# Mutating a minibinder against a Sphingomonas GFA family protein

The target was a GFA family protein from Sphingomonas, possibly a single domain of it: MALHGSCHCSAVSFKAPAPEQITRCNCTYCDRVGALWAYCPPEDFTLLSEPAALLTYVPNEGSHYSCSTCGMVTHGRSPNCEDRDGEKMSYNVRMDVDFDRTAIHIIDLDGRHQW

The starting design was a helical minibinder of 74 residues: GRREKLFRRLARILRRANKIKSDKQRDDFVWFMAQQNNMKLDVLREAVAAYREAAANGTETAEEIAERYVDIVQ

In silico complex, binder last:
Amino acid sequence: MALHGSCHCSAVSFKAPAPEQITRCNCTYCDRVGALWAYCPPEDFTLLSEPAALLTYVPNEGSHYSCSTCGMVTHGRSPNCEDRDGEKMSYNVRMDVDFDRTAIHIIDLDGRHQW
Amino acid sequence: GRREKLFRRLARILRRANKIKSDKQRDDFVWFMAQQNNMKLDVLREAVAAYREAAANGTETAEEIAERYVDIVQ
């Protein structure tokens, strides 16, 4: 199964695996944007639109991407680190409005105080 | 090398999981760490349970438990 994400204006779109669980982080960035994150290896993520349609925000080592036209936060890159073996793509599950999330387990990360 | 990095990472995960008091939050942490570190969830859960028991009884360190599981956790 695949998740097919698009920002509201459709300038940014992507394909990624349908997640078995979703991550919700309470850090100040994620709380503001209201994103619901899933993760996959970079080889399983496909950007279906032009990279030039993206705005990049790098608050630390990772990157968050949003649509340069409508501003929706669509995906990001999470680097290899002490808690992550290999780079992962993060993607905002909310960008697939047809994806049924009701049975999906939600992980609540405490990004403000460390987990 | 690679095994040594995995060993240290596993021991760290075990210690962090044991500090989480809520059963739900600990299960979520373990699930997330398995996903982020390409670990088999059932093996990581078993290692965490073993460490939590050993720590409660003062019998084994996280490193001793991690050595038991490092070759099978991925």

The site on the target had two parts. One was a charged loop running through Cys81, Glu82, Asp83, Arg84 and Asp85, with Lys88 on a nearby strand. The other was a more hydrophobic surface formed by the strand residues Thr23, Tyr39, Ile107 and Leu109, together with Gln21, His105 and Trp115 from loops. Helix 1 of the binder faced the charged loop, while helix 2 touched both parts.

All structures were predicted and all binding outcomes were computed from them, so nothing here was measured. Each variant was built on the current lead, initially the starting design, and compared with it.

## Variant 1: R9I and Q74E

R9I and Q74E, applied together, yielded a looser predicted binder. In the lead, Arg9 on helix 1 had hydrogen-bonded to the backbone of target Cys81 and Glu82, and had packed against target Asp85 while forming a salt bridge with it. The binder's C-terminal Gln74 had also hydrogen-bonded to Asp85.

The variant could not be placed reliably on the target, so its contacts were unknown. Isoleucine has no side-chain hydrogen-bond donor, and glutamate could repel Asp85, so either mutation might have contributed. Neither was kept.

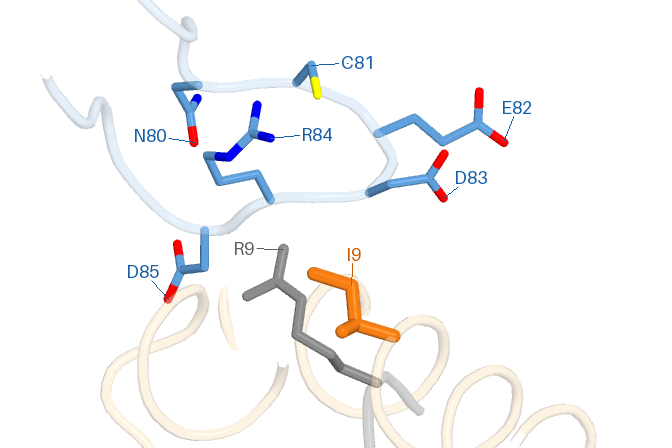
R9I near target residues Asn80 to Asp85, with the old side chain in gray, the new one in orange and the target's residues in blue. These views use one predicted model apiece and draw its polar contacts as dashes; the text follows the consensus of the predictions, so the two can differ.

## Variant 2: R12E

The R12E variant looked, in the prediction, like a far worse binder than the current lead. Arg12, one turn further along helix 1, had packed on target Glu82 and formed salt bridges with Glu82 and Asp83. The modelled position of the variant was uncertain, but a likely explanation was that glutamate removed both bridges and presented a negative charge to two acidic side chains. Arg12 was retained.

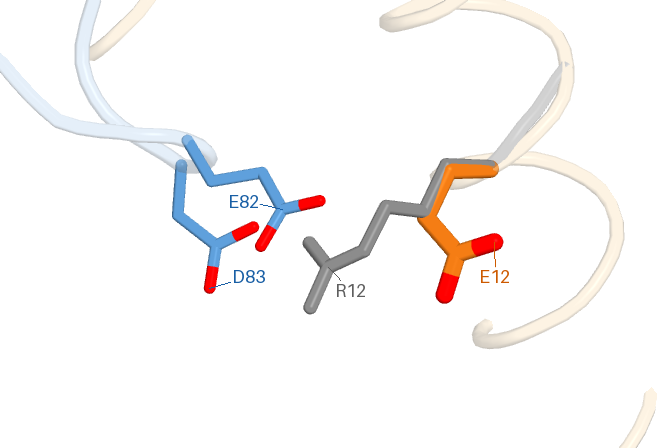
R12E, laid onto the earlier design's pose, with target Glu82 and Asp83.

## Variant 3: R9H and Q25K

The predicted effect of R9H with Q25K was weaker binding. Arg9 had reached into the target's acidic loop, whereas Gln25 on helix 2 had only grazed target Trp115. No dependable binding pose emerged. Histidine is shorter than arginine and mostly uncharged at neutral pH, so it may have been a poor substitute, though its effect could not be separated from that of Q25K. The lead was unchanged.

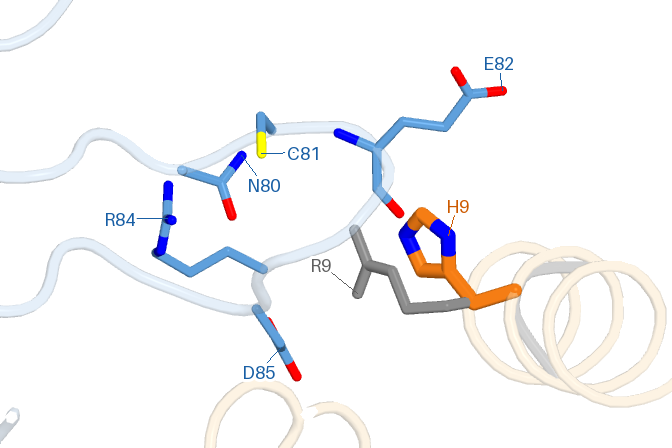
R9H, superimposed on the earlier design's pose, with target Asn80, Cys81, Glu82, Arg84 and Asp85.

## Variant 4: Q36Y

Q36Y yielded a much looser binder in the prediction. Gln36, near the end of helix 2, had packed on and hydrogen-bonded to target Arg84. It had also made a backbone-to-backbone hydrogen bond with target Asp85 and a backbone hydrogen bond involving target Lys88.

The model did not settle on a convincing complex. A rigid aromatic ring probably could not reproduce the fit of glutamine's slender, flexible amide side chain, and the mutation was dropped.

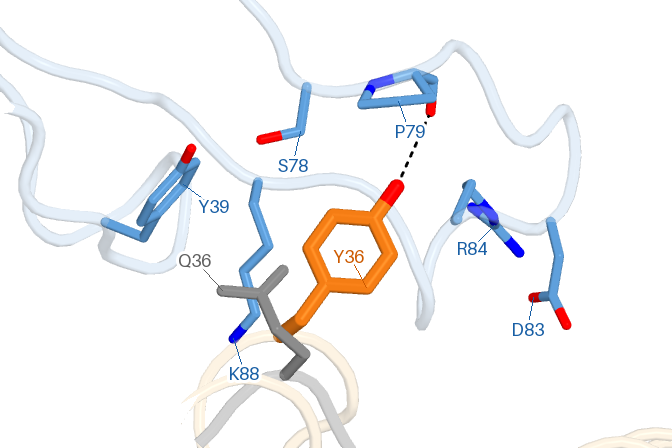
Q36Y among target Tyr39, Ser78, Pro79, Asp83, Arg84 and Lys88.

## Variant 5: K24R and E46A

The variant with K24R and E46A looked like a better predicted binder than the current lead. Lys24 on helix 2 had only brushed target Ile106, while Arg24 hydrogen-bonded to target His105. Position 46, on helix 3, had no consistent target contact as either glutamate or alanine.

Nearby, binder Asp28 gained packing on His105, and binder Trp31 and Gln35 gained contacts with target Gln21, although binder Gln36 stopped packing on target Arg84. Arginine's longer reach may have helped secure this edge of the site, but the two mutations were not tested separately. Both were carried forward.

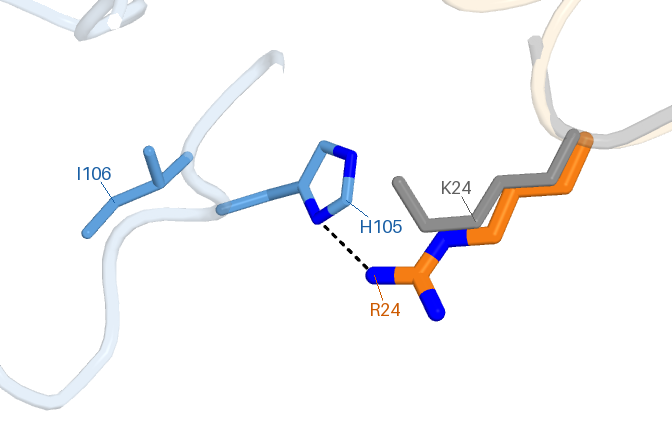
K24R beside target His105 and Ile106.

## Variant 6: Q36V

The predicted effect of Q36V was much weaker binding. In the current lead, Gln36 had packed on target Tyr39 and hydrogen-bonded to target Arg84, Asp85 and Lys88. The valine variant had no trustworthy placement. Valine is short, branched and unable to hydrogen-bond through its side chain. Since a larger and a smaller residue had both fared badly, the position seemed to depend on glutamine's particular shape and polarity. Gln36 stayed.

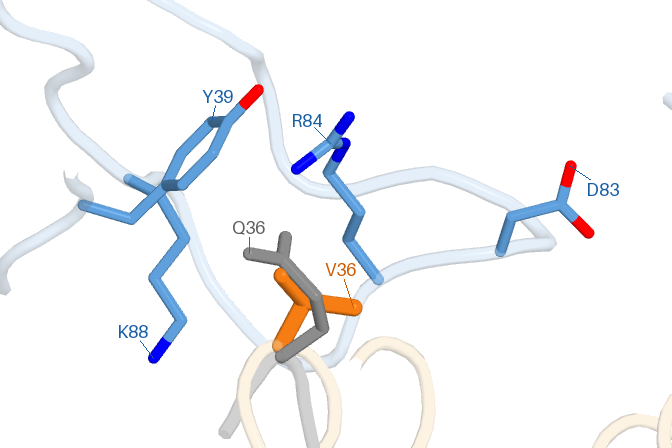
Q36V with target Tyr39, Asp83, Arg84 and Lys88.

## Variant 7: W31R

W31R, applied to the lead, yielded a tighter predicted binder. Trp31 on helix 2 had packed on target Gln21, His105 and Ile107 and made a backbone hydrogen bond with Gln21. Arg31 preserved that bond and the packing on His105 and Ile107, so an aromatic ring did not appear necessary.

Binder Arg24 switched from His105 to the backbone of target Ile106. Binder Asp28 traded its packing on His105 for a hydrogen bond to the backbone of target Asp108, which brought the two negative charges close together. Binder Gln35 lost a bond to the backbone of target Tyr39. The gain may have come from helix 2 settling against the target strand, though these mixed changes did not establish a cause. W31R joined the lead.

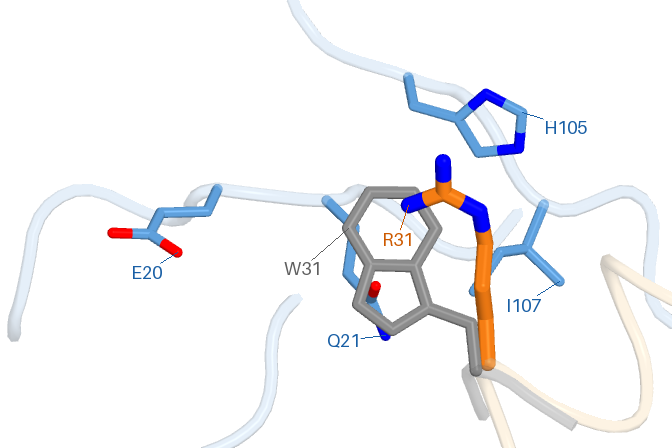
W31R next to target Glu20, Gln21, His105 and Ile107.

## Variant 8: A56K

The A56K variant looked like neither a better nor a worse predicted binder than the current lead. Position 56 on helix 3 made no lasting contact with the target before or after the mutation, so the added charge presumably had no partner there. It was not adopted.

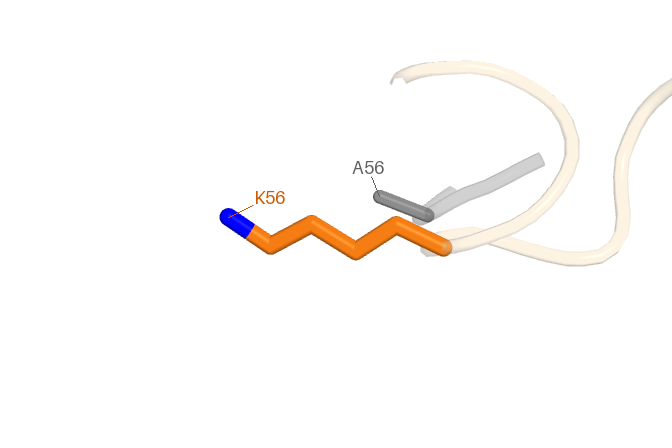
A56K, with no target residue close enough to be drawn.

## Variant 9: N37R

The computed effect of N37R was far weaker binding. Asn37, at the end of helix 2, had hydrogen-bonded to the backbone of target Asp83 and Asp85 and packed on Asp85. Arg37 instead formed salt bridges with both aspartates, packed on Asp83 and bonded to the backbone of target Glu82.

Meanwhile, binder Arg9 lost its bond to target Cys81 and its packing on Asp85, and binder Arg12 lost its packing on Glu82. The long side chain apparently disturbed arginines already serving this loop, and its new salt bridges did not compensate. Asn37 was retained.

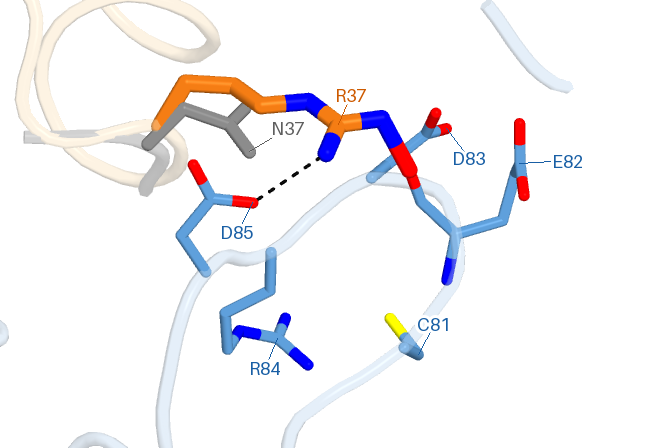
N37R against the target loop from Cys81 to Asp85.

## Variant 10: I20N

I20N yielded a binder predicted to hold the target more tightly. Ile20, in the loop between helices 1 and 2, had packed on target Trp115, whereas Asn20 made no persistent target contact. The neighbouring binder Lys21 gained a hydrogen bond to the backbone of Trp115, and binder Gln74 lost its bond to target Asp85.

Asparagine readily adopts turn conformations and may have let the loop present Lys21 more favorably, but the contacts alone did not explain the gain. I20N was carried forward.

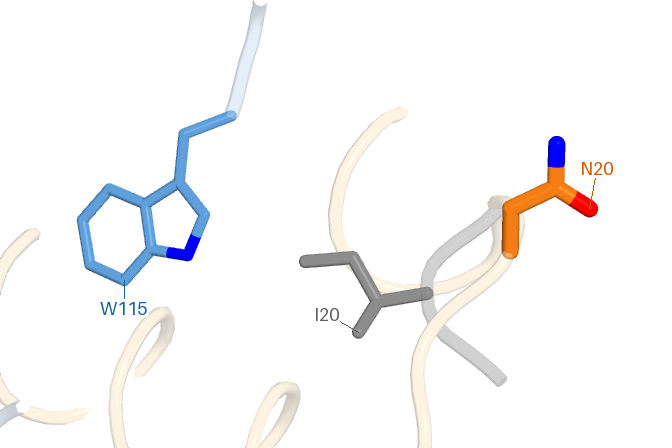
I20N near target Trp115.

## Variant 11: Q36R

The Q36R variant looked like a much worse binder than the current lead in the model. Gln36 had packed on target Tyr39 and Arg84 and hydrogen-bonded to Arg84, Asp85 and Lys88. Arg36 bonded to target Ser78 and to the backbone of Ser78, Pro79, Asp85 and Gly86. It also packed on Arg84 and Lys88, placing its positive charge close to that of Arg84.

Binder Arg9, Gln35 and Gln74 gained polar contacts, while binder Lys21 lost its bond to target Trp115, Met33 its packing on target Asp83, and Gln35 its packing on Tyr39. Charge repulsion and the loss of glutamine's fit probably outweighed the new bonds. The lead stood.

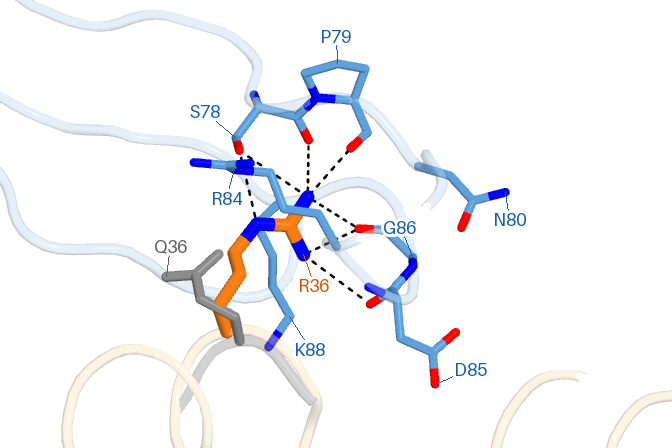
Q36R with target Ser78, Pro79, Arg84, Asp85, Gly86 and Lys88.

## Variant 12: R9E and F32I

The expected effect of R9E with F32I was far weaker binding. Arg9 had hydrogen-bonded to the backbone of target Cys81, Glu82 and Arg84 and packed on Asp85. Phe32, in the middle of helix 2, had packed on target Thr23, Tyr39, Ile107, Leu109 and Trp115.

The variant's position on the target remained unresolved. Glutamate would bring a negative charge to an acidic loop, and isoleucine would cover less of the hydrophobic surface than a ring. Either or both could have been responsible, and neither was kept.

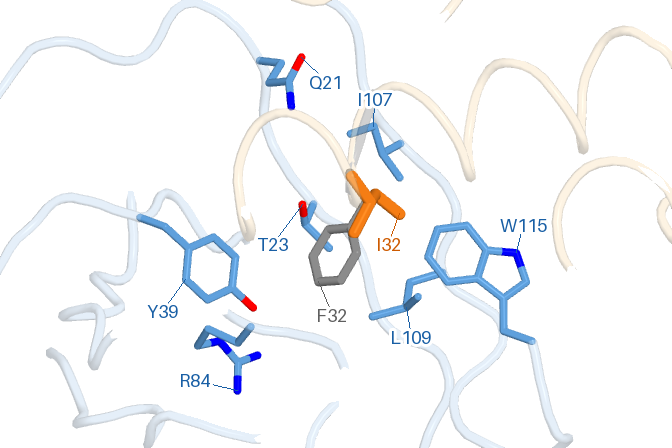
F32I, laid onto the earlier design's pose, with target Thr23, Tyr39, Arg84, Ile107, Leu109 and Trp115.

## Variant 13: A11L and F32Y

A11L and F32Y together yielded a tighter modelled binder. Position 11 on helix 1 had no regular target contact as alanine or leucine. Tyr32 kept all of Phe32's packing partners and added a hydrogen bond to target Arg84. Binder Arg9 also gained a bond to target Asn80.

Tyrosine plausibly suited this position because its ring could cover the hydrophobic surface while its hydroxyl reached the charged loop. Leu11 might have helped within the binder, however, and the pairing left the credit undivided. Both mutations entered the lead.

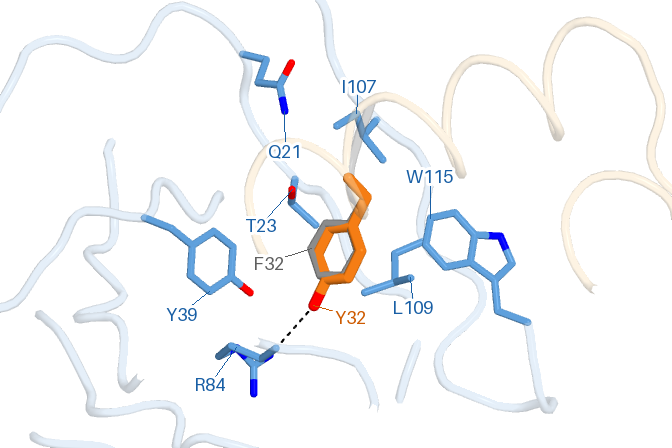
F32Y among target Thr23, Tyr39, Arg84, Ile107, Leu109 and Trp115.

## Variant 14: R9L

The R9L variant looked like a far worse predicted binder than the current lead. Arg9 had hydrogen-bonded to target Asn80 and the backbone of Cys81 and Glu82, besides packing on Asp85. Leu9 only packed on Asp83 and Asp85.

Binder Lys5 picked up bonds to Asn80 and the backbone of Cys81 and Arg84, but binder Arg12 lost its contacts with Glu82 and binder Arg16 its salt bridge with Asp83. This single mutation suggested that Arg9 helped position helix 1 on the loop, consistent with the earlier paired mutations. Arg9 stayed.

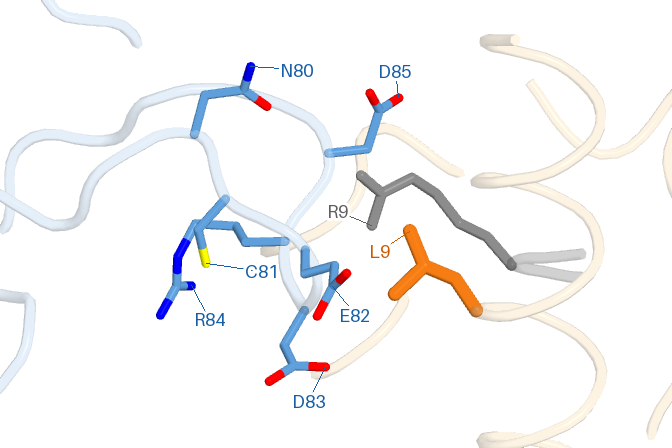
R9L beside target residues Asn80 to Asp85.

## Variant 15: Q74D

With Q74D, predicted binding became neither stronger nor weaker. By this stage the binder's Gln74 only skimmed target Asp85, and Asp74 had no stable target contact. The C-terminus seemed to contribute little in this lead, and the mutation was not taken up.

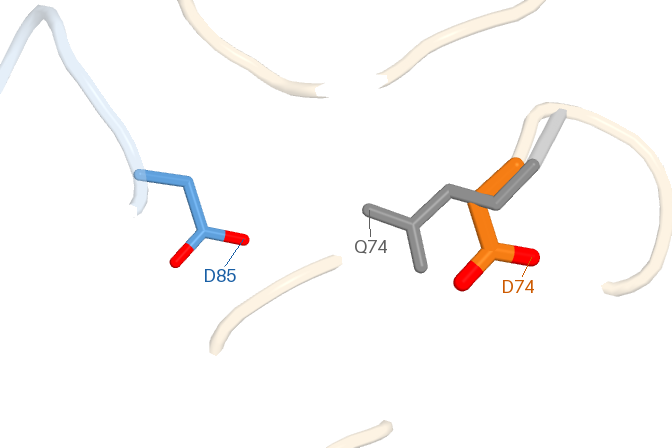
Q74D with target Asp85.

## Variant 16: R12Y

R12Y yielded a much looser predicted binder. Tyr12 packed on target Asp83, in place of Arg12's packing on target Glu82 and salt bridges with both residues. Binder Arg16 also lost its bridge to Asp83. New contacts from binder Arg16 and Lys21 to target Trp115, and from binder Gln74 to target Asp85, did not offset this.

A neutral replacement had now fared badly alongside the acidic one, suggesting that arginine's positive charge mattered here. The lead was unchanged.

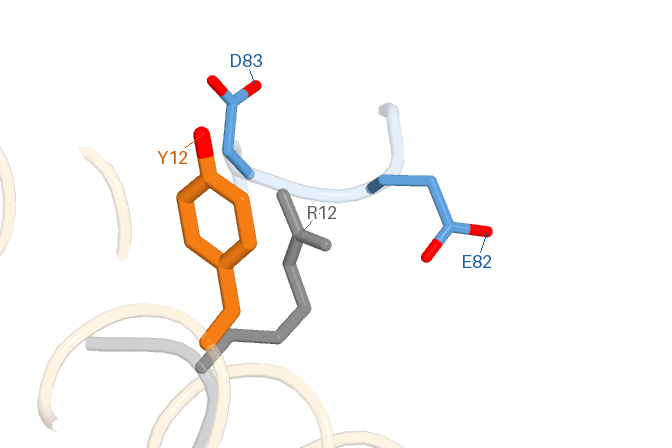
R12Y facing target Glu82 and Asp83.

## Variant 17: K21R and Q36T

The variant with K21R and Q36T looked like a much worse binder than the current lead in the prediction. Binder Lys21 had bonded to the backbone of target Trp115, but Arg21 made no sustained contact. Thr36 kept Gln36's packing on target Arg84 and its backbone bond with Asp85, and added a bond to the backbone of Asp83. It lacked the hydrogen bonds to Arg84 and Lys88 and the packing on Tyr39.

Binder Tyr32 also lost its bond to Arg84. Threonine may have been too short to stand in for glutamine, although K21R could have shared the cost. Neither mutation was kept.

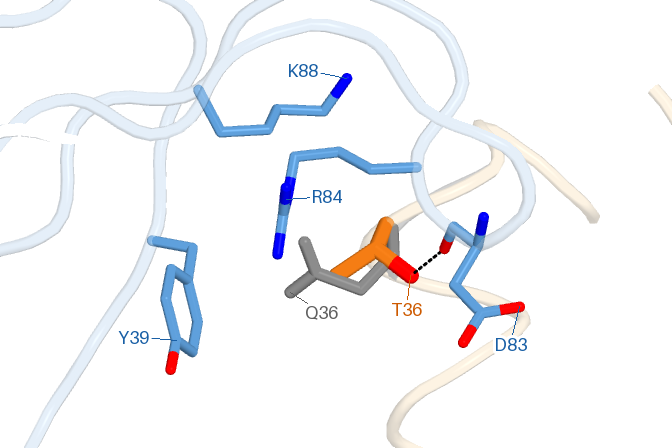
Q36T with target Tyr39, Asp83, Arg84 and Lys88.

## The final design

The best design was variant 13, which carried A11L, I20N, K24R, W31R, F32Y and E46A. It was predicted to bind far better than the starting design, and its interface was modelled with confidence.

Its sequence was: GRREKLFRRLLRILRRANKNKSDRQRDDFVRYMAQQNNMKLDVLRAAVAAYREAAANGTETAEEIAERYVDIVQ

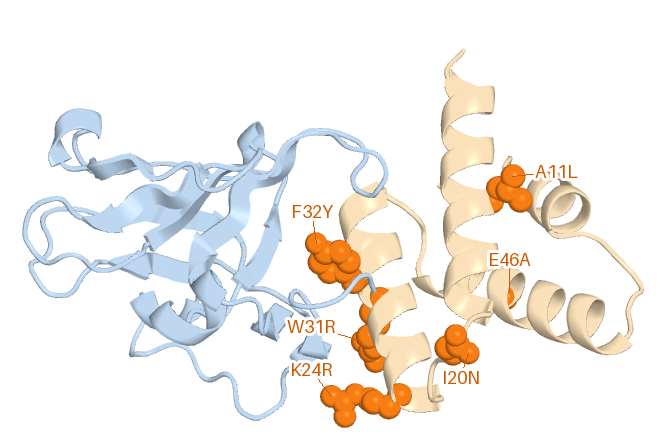
The whole final complex, with the target in pale blue, the binder in pale orange and the side chains that differ from the start as orange spheres.

## What the target wanted from a binder

At the target's acidic loop, the predictions favored arginine at binder positions 9 and 12, the first hydrogen-bonding to Asn80 and the loop backbone, the second pairing with Glu82 and Asp83. Binder Arg16 also bridged to Asp83 but was never mutated. At the end of helix 2, they favored neutral amides: Gln36 for target Tyr39, Arg84, Asp85 and Lys88, and Asn37 for the backbone of Asp83 and Asp85.

On the hydrophobic surface, the favored design placed an aromatic ring at binder position 32, with tyrosine also reaching target Arg84. Along the target's His105 to Asp108 edge, it used long, basic side chains at positions 24 and 31, with Arg24 ultimately forming a salt bridge to Asp108. Tyr32 and Arg24 each arrived with a second mutation, so their individual benefits were less certain. In the binder's loop, asparagine was preferred to isoleucine at position 20, next to the Lys21 that bonded to target Trp115.

The predictions disfavored neutral or acidic replacements for Arg9 and Arg12, and every variant that replaced Gln36. They also disfavored arginine at position 37, despite the acidic residues around it. New salt bridges and hydrogen bonds did not improve predicted binding when they displaced the contacts already holding the target's loop.